This site on a GAF domain-containing protein from Sphingomonas poses a problem of mixed chemistry. Leucines, methionines and phenylalanines form a long hydrophobic stretch, interrupted and bordered by charges of both signs. A binder has to cover the nonpolar surface without stranding those charges or confronting them with their own kind.

Target sequence: MANRALRDAELRILNAPFEDRGWERAIEAIAEATGSHAAQLLGIGGPMLIPLNVFVGAPASYRHYIESAHLHGPCNWRVGSTTVPMAIQHEEHYQAYRLTHQTSDYDDAASEMDIPFGCQSAIVLDQNNLIGLALLRGRRDGPCDAEVLERFAHLRHQMGRAVQMQIALDGEASQLMIGNLDTLHGATVLLDRHGCIAALTPAAETMFADDRPLRLSGISVALQDRGENARLAASLARMLRNEVTGGVEQIRIGRSAQYPKGQWRLFVTRLPQRDDHGLGFEPHIALTIKAAG

Starting design, an 87-residue minibinder with two helices at the interface: RRRRRRRRDDDDDDDIEEMKEIKEFFEKVFDAFREVRKQLKEQIEEKAKKLLEMDDDEEHDVRDEIFDFLAKHIKEMVSDFEEELKE

Computed backbone of the complex, before any changes:
């Protein structure tokens, strides 16, 4: 592993929060600098609730597998062995974890994806959040040796600083957006490119109460009435494909005998799509809820 | 108080126009953060050239200084853009 690859990784990490696809380039450079065929930056939990998952070097089927497997449960010895921020877990820690936990489901997954070896560290670890950096190493790469661990230790420190920078940018953007939306437009839900909840105004949080129109379906928005929910889903699909002239649709919802025209007006608004804004927080749709007048 | 459109229809036209204001607001925010990130990247590129010419020990110190500088200035730069957005 050449010193030039290490310097490239350091530079890519430094720029990661400020470039388009900067995190993908940084993770790719880290994999190359450590002779690892794959690497991952994974976020779990947090107030922004969108899983951060930058993964390089594995086939597309890996994403499907990790979404369908319980990779965040106690069988995942990478996550499960993580207890101290910035501490580095590697084969010795994984073996110790296996002695006291049932890990066979994750062992099978790791073998299938040819990532049985590696190391990892929590860049952010608090009550509600985990952001982890991992080297994912196949049988040809082998376990991390002393040189790989030394390079990982150095690079993970730099990643920690860069991740904090991204969190600061996203936090400032989120506060500016939510604070102004709550004041000017009230109950608004922001959805990401997949239709999942990215953020809420405080007024919108109240719209999920039992006597209010919104429901959760996983991390997505749903409506109680099946027909109205189908109309919302169709509107969201059109908006995500950018198929609505003017980028705004209104849906009347909450129809009942007491409210035959619908108790609520739901506005679906396509937000500007600019790949060059550089935020990790990427809302694509605003749902605004108003009482019918 | 912003003057409303001439009345021809009901409040639905005002509400639809309000939703377009959300779009315009997001455009301004995205523009502002793109500019913030551009300025920060230019500062990083300037300092990164120094890193390429330094000893490993000196590089570590300068890199930490770059991150500290950026962390302290993000909130300040965003505050400046927030004032511009209100105009």
């Amino acid at each position: 592993m050449a010193n030039r690859a290490l310097r490239d990784a350091e530079l890519r990490i430094l720029n990661a929060p400020f470039e388009d696809r900067g995190w993908e380039r940084a993770i790719e450079a880290i994999a190359e600098a450590t002779g690892s065929h794959a690497a991952q930056l994974l976020g779990i939990g947090g107030p922004m609730l969108i899983p951060l998952n930058v993964f390089v070097g594995a086939p597309a089927s890996y994403r499907h597998y990790i979404e369908s497997a319980h990779l965040h449960g106690p069988c995942n010895w990478r996550v499960g062995s993580t207890t101290v921020p910035m501490a580095i877990q590697h084969e010795e820690h994984y073996q110790a974890y296996r002695l006291t936990h049932q890990t066979s489901d994750y062992d099978d997954a790791a073998s299938e994806m040819d990532i049985p070896f590696g190391c990892q560290s929590a860049i952010v670890l608090d009550q509600n959040n985990l952001i982890g950096l991992a080297l994912l190493r196949g049988r040809r790469d082998g376990p991390c040796d002393a040189e790989v661990l030394e390079r990982f230790a150095h690079l993970r420190h730099q990643m920690g600083r860069a991740v904090q920078m991204q969190i600061a940018l996203d936090g400032e953007a989120s506060q500016l957006m939510i604070g102004n939306l709550d004041t000017l437009h009230g109950a608004t839900v922001l959805l990401d490119r997949h239709g999942c909840i990215a953020a809420l105004t405080p007024a919108a949080e109240t719209m999920f109460a039992d006597d209010r129109p919104l429901r959760l379906s996983g991390i997505s928005v749903a409506l109680q009435d099946r027909g109205e929910n189908a109309r919302l889903a169709a509107s969201l699909a059109r908006m995500l494909r950018n198929e609505v002239t003017g980028g705004v649709e209104q849906i009347r919802i909450g129809r009942s005998a007491q409210y035959p025209k619908g108790q609520w007006r739901l506005f679906v608004t396509r937000l500007p799509q600019r790949d060059d804004h550089g935020l990790g927080f990427e809302p694509h749709i605003a749902l605004t809820i108003k009482a019918a007048g | 108080r912003r003057r409303r459109r001439r009345r021809r229809d009901d409040d639905d036209d005002d509400d639809i126009e309000e939703m377009k204001e959300i779009k315009e607001f997001f455009e301004k925010v995205f523009d502002a953060f793109r500019e913030v990130r551009k300025q920060l990247k230019e500062q990083i590129e300037e300092k990164a050239k120094k890193l390429l010419e330094m000893d490993d020990d000196e590089e570590h110190d300068v890199r930490d200084e770059i991150f500290d500088f950026l962390a302290k200035h993000i909130k300040e730069m965003v505050s400046d853009f927030e004032e511009e957005l209100k105009e």

Nothing here has been tested at the bench, so the structures and all effects on binding are a model's predictions. Each round makes one or more swaps in the parent sequence, meaning the best design so far, and is judged against it.

## Round 1: F30I

The binder's Phe30, in helix 1, rests against target Met177, Pro272, Arg274, His277 and Leu279. With F30I, predicted affinity is essentially unchanged, and the parent sequence stays. Ile30 keeps only Pro272 and Arg274, so the full reach of the ring appears dispensable.

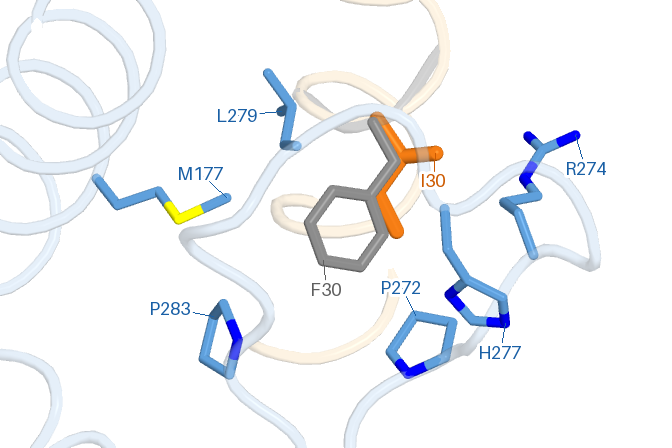
F30I near target Met177, Pro272, Arg274, His277 and Leu279, with the old side chain in gray, the new one in orange and target residues in blue. Here and below, any dashes link polar atoms that lie close in one sampled model; the discussion ignores those that don't recur across predictions.

## Round 2: F25V and E59R

In binder helix 1, Phe25 lies on target Leu176, Met177 and Asn180. In helix 2, Glu59 forms a salt bridge with target Arg7 but sits near the like-charged Glu10. Predicted binding is stronger with the two swaps, and both enter the parent sequence.

Val25 exchanges Leu176 for Leu181, while Arg59 pairs with Glu10 and packs against Arg7 despite their shared charge. A smaller side chain may seat helix 1 better, or Glu10 may be the more useful partner, but neither swap can be credited separately.

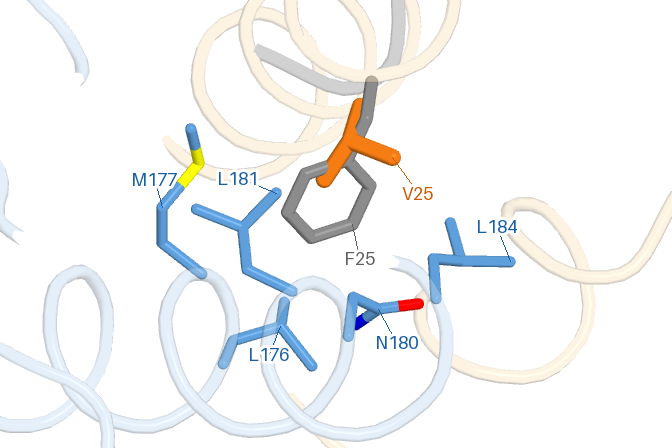
F25V with target Leu176, Met177, Asn180, Leu181 and Leu184.

## Round 3: E27D

Glu27 of binder helix 1 packs against target Pro272 and makes a salt bridge with Arg274. Predicted affinity decreases sharply with E27D, which is discarded. Asp27 only grazes Pro272, and the salt bridge is gone. The charge is the same, so the likely problem is reach: aspartate is one methylene shorter. It is also less favorable in a helix.

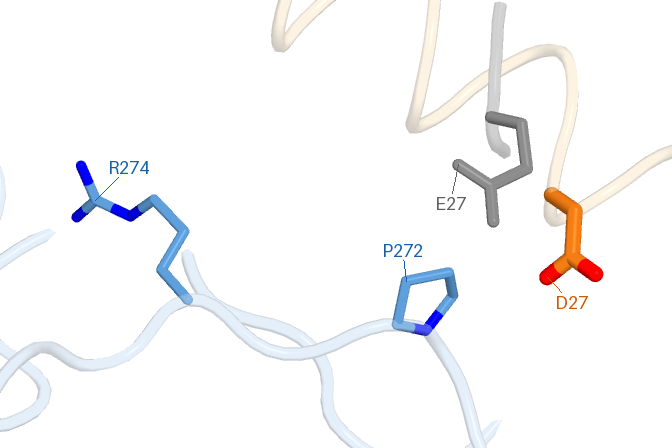
E27D beside target Pro272 and Arg274.

## Round 4: M19F

The binder's Met19, in helix 1, covers the target strand residues Val248, Phe267 and Thr288. M19F is predicted to be tolerated, without a gain, and is not kept. Phe19 holds on to Val248 but trades the others for Thr269, suggesting that this surface can take either hydrophobic shape.

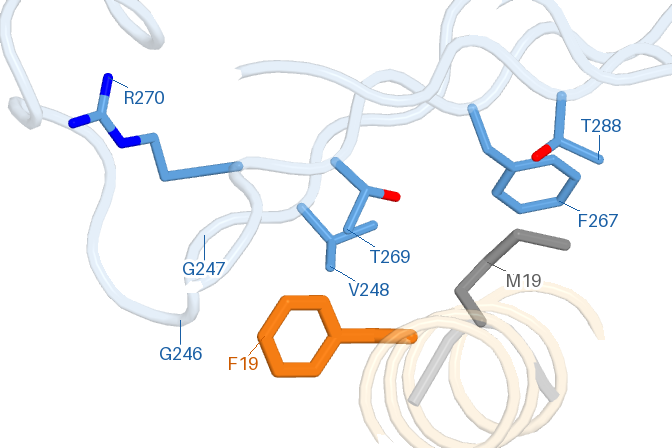
M19F with target Val248, Phe267, Thr269 and Thr288.

## Round 5: I44M

Further along binder helix 1, Ile44 touches target Leu14 and Phe18. I44M comes out about level by the score, so isoleucine stays. Met44 meets the same residues, and its extra length and flexibility seem to add little.

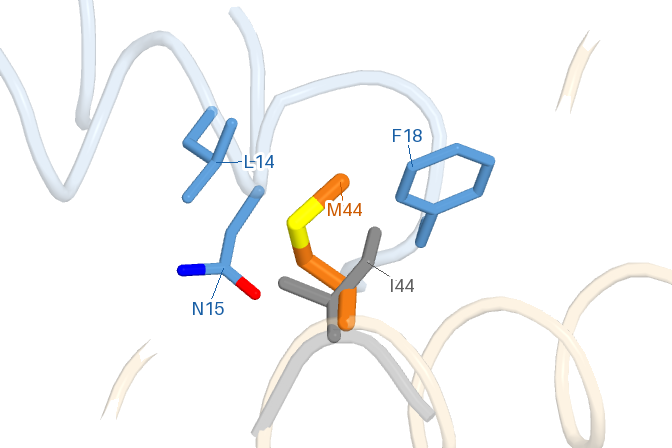
I44M near target Leu14, Asn15 and Phe18.

## Round 6: F33Y

The ring of binder Phe33, in helix 1, sits among target Glu172, Ala173, Leu176 and Leu279. F33Y is predicted to be damaging and is dropped. Tyr33 shifts from Leu176 to Leu169 and hydrogen-bonds to the backbone of Glu172 and Ala173. Those backbone groups belong to a helix and probably have partners already, so the new bonds may not repay the cost of taking a hydroxyl out of water.

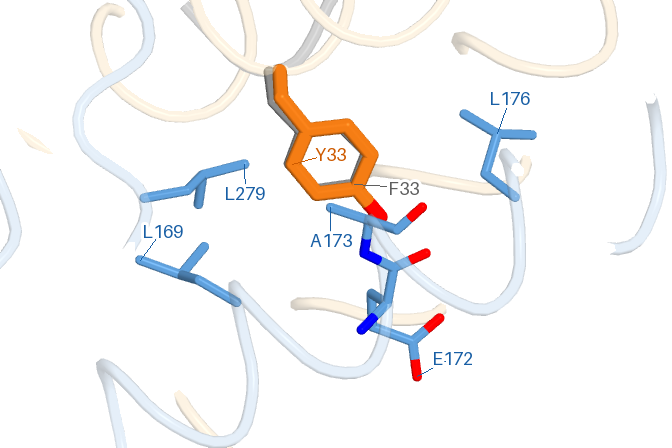
F33Y among target Leu169, Glu172, Ala173, Leu176 and Leu279.

## Round 7: E82R

Glu82, late in binder helix 2, leans on target Leu176. Predicted affinity increases with E82R, and the swap is carried forward. Arg82 keeps that packing and adds a salt bridge to target Glu172. Arginine plausibly suits the spot because its aliphatic stem can lie on the leucine while its tip reaches the acid.

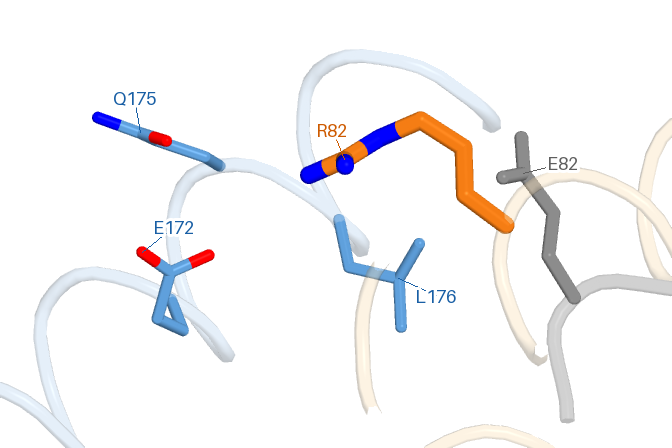
E82R with target Glu172, Gln175 and Leu176.

## Round 8: I74L

Binder Ile74, in helix 2, contacts target Met165 and Leu169. The I74L design is superior by the score and becomes the parent sequence. Leu74 leaves Met165 and lies across Ala168, Leu169 and Glu172. Elsewhere, binder Lys41 gains a salt bridge to target Glu19, and binder Asp64 a hydrogen bond to target His157. Leucine branches farther from the backbone and favors helices more than isoleucine does, and either property could improve the fit.

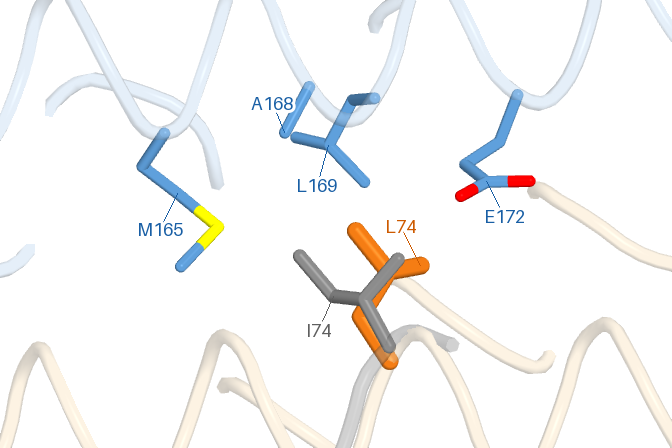
I74L against target Met165, Ala168, Leu169 and Glu172.

## Round 9: R59L and E87S

The binder's Arg59 pairs with target Glu10 and packs against Arg7, whereas its Glu87, in the terminal loop, has no lasting contact with the target. Together the swaps give weaker predicted binding, and neither is kept.

Leu59 still touches Arg7 but cannot form the salt bridge, and Ser87 makes no stable contact either. Losing the pairing with Glu10 is the likelier cause, although an effect from position 87 cannot be excluded.

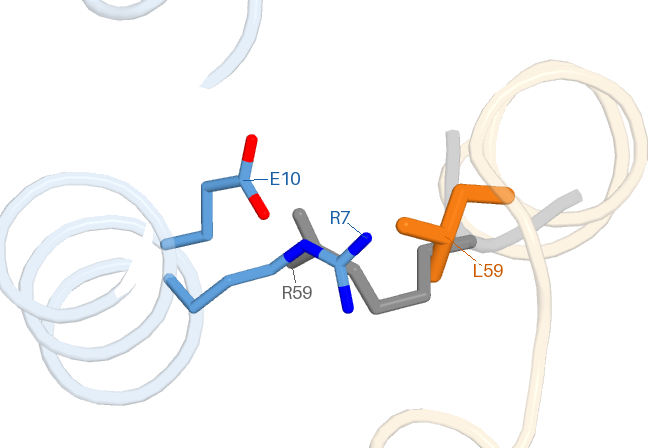
R59L beside target Arg7 and Glu10.

## Round 10: M19F

In the updated parent sequence, binder Met19 still lies on target Val248, Phe267 and Thr288. M19F again leaves predicted affinity about where it was, and methionine remains. This time the ring meets Gly247, Val248 and Thr269. As in round 4, it seems to cover a different part of the surface to similar effect.

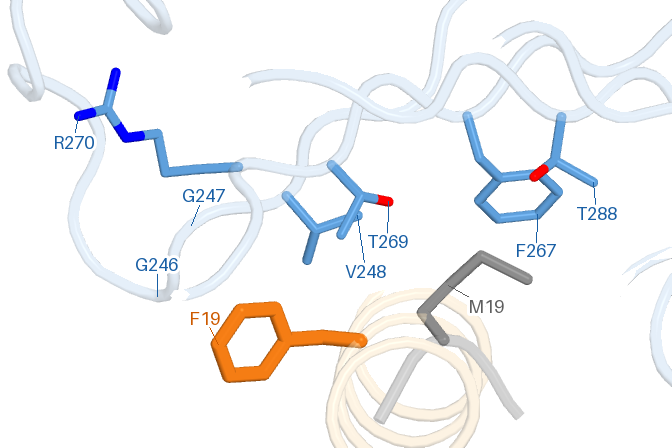
M19F near target Gly247, Val248, Phe267, Thr269 and Thr288.

## Round 11: D15M and F30M

In binder helix 1, Asp15 forms a salt bridge with target Arg265 and touches Phe267. Phe30 spans target Met177, Pro272, Arg274, His277 and Leu279. The pair of swaps is predicted to be tolerated, but the parent sequence is retained.

Met15 gives up the salt bridge and packs on Arg265, Phe267 and Lys290, while Met30 keeps just Arg274 and Leu279. Nonpolar contact may stand in for the ion pair, though the two swaps could also be offsetting each other.

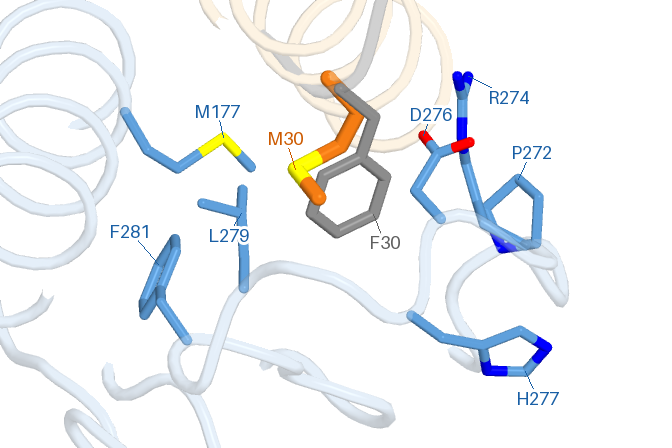
F30M with target Met177, Pro272, Arg274, His277, Leu279 and Phe281.

## Round 12: F81N

Phe81 in binder helix 2 rests on target Leu176. F81N proves inferior by the score and is set aside. Asn81 has no persistent target contact, although binder Leu85 now touches Leu176. A short polar amide is probably poor cover for a leucine, and it may also weaken the binder's helix.

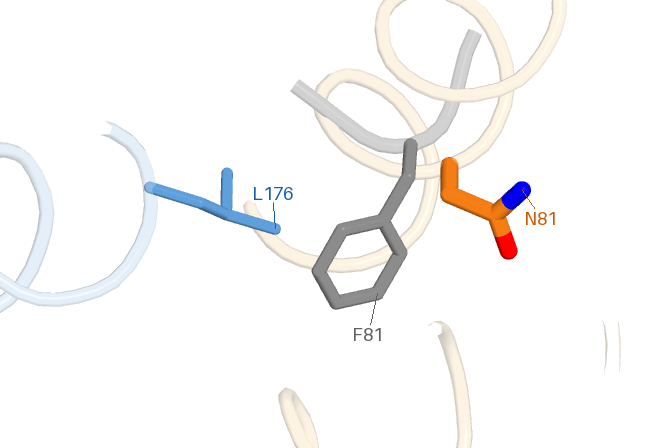
F81N next to target Leu176.

## Round 13: F30M

This swap now comes alone, replacing the binder ring that contacts target Met177, Pro272, Arg274, His277 and Leu279. Predicted binding is much the same, so Phe30 stays. Met30 loses Met177 and Pro272, keeps the rest and reaches Phe281. Together with round 1, this suggests that several hydrophobic shapes will serve here. It also implies that D15M was roughly neutral in round 11.

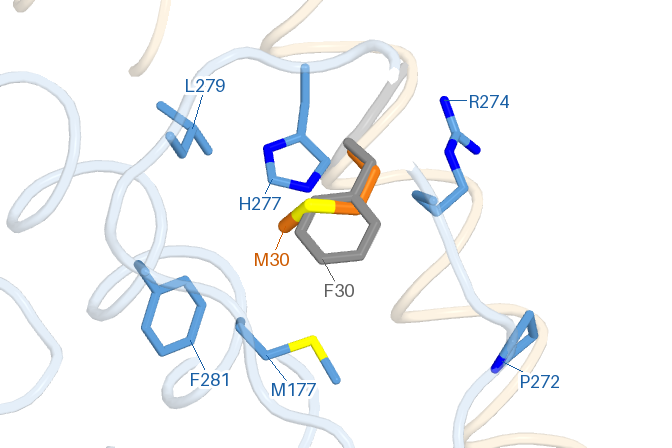
F30M among target Met177, Pro272, Arg274, His277, Leu279 and Phe281.

## Round 14: D14E

Asp14 in binder helix 1 has no regular partner on the target. Predicted affinity holds about steady with D14E, which is not adopted. Glu14 finds no partner either, so the longer acid apparently has little to act on.

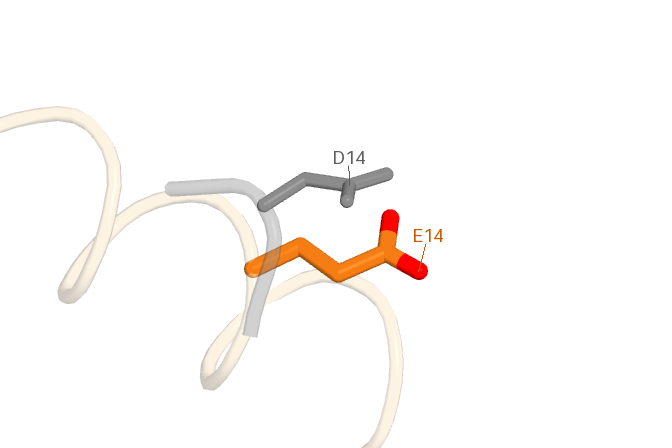
D14E, with no target residue close enough to be drawn.

## What the predictions favor

The best design is the one from round 8, carrying F25V, E59R, I74L and E82R. It is far superior to the start by the score, and its interface is predicted with confidence.

Final sequence: RRRRRRRRDDDDDDDIEEMKEIKEVFEKVFDAFREVRKQLKEQIEEKAKKLLEMDDDERHDVRDEIFDFLAKHLKEMVSDFREELKE

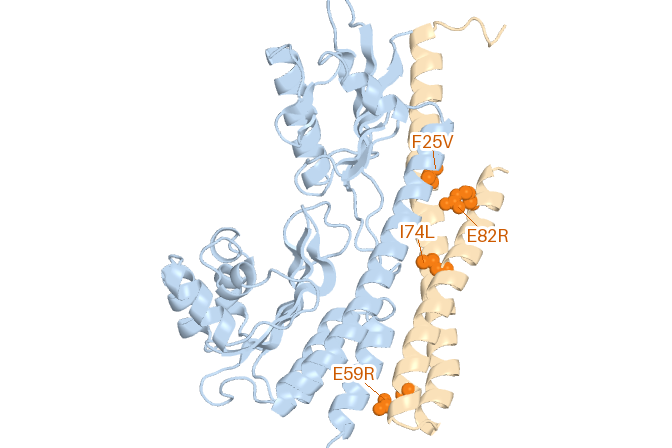
The whole final complex, with the target in pale blue, the binder in pale orange and side chains that differ from the start as orange spheres.

The predictions favor a hydrophobic center. Binder Phe26, never varied, lies among target Met177, Leu181, Leu190 and Leu271. Along the target helix from Ala168 to Leu176, the binder does best with phenylalanine at 33 and 81 and leucine at 74. Binder positions 19, 30 and 44 accept the other hydrophobic side chains tried, and valine serves at 25.

Around that center, the predictions favor charged side chains long enough to reach their partners: binder Glu27 for target Arg274, binder Arg82 for target Glu172 and, less certainly, binder Arg59 for target Glu10. The changes they argue against are a hydroxyl on the ring at 33, a small polar residue at 81, probably the loss of the charge at 59 and, above all, a shorter acid at 27.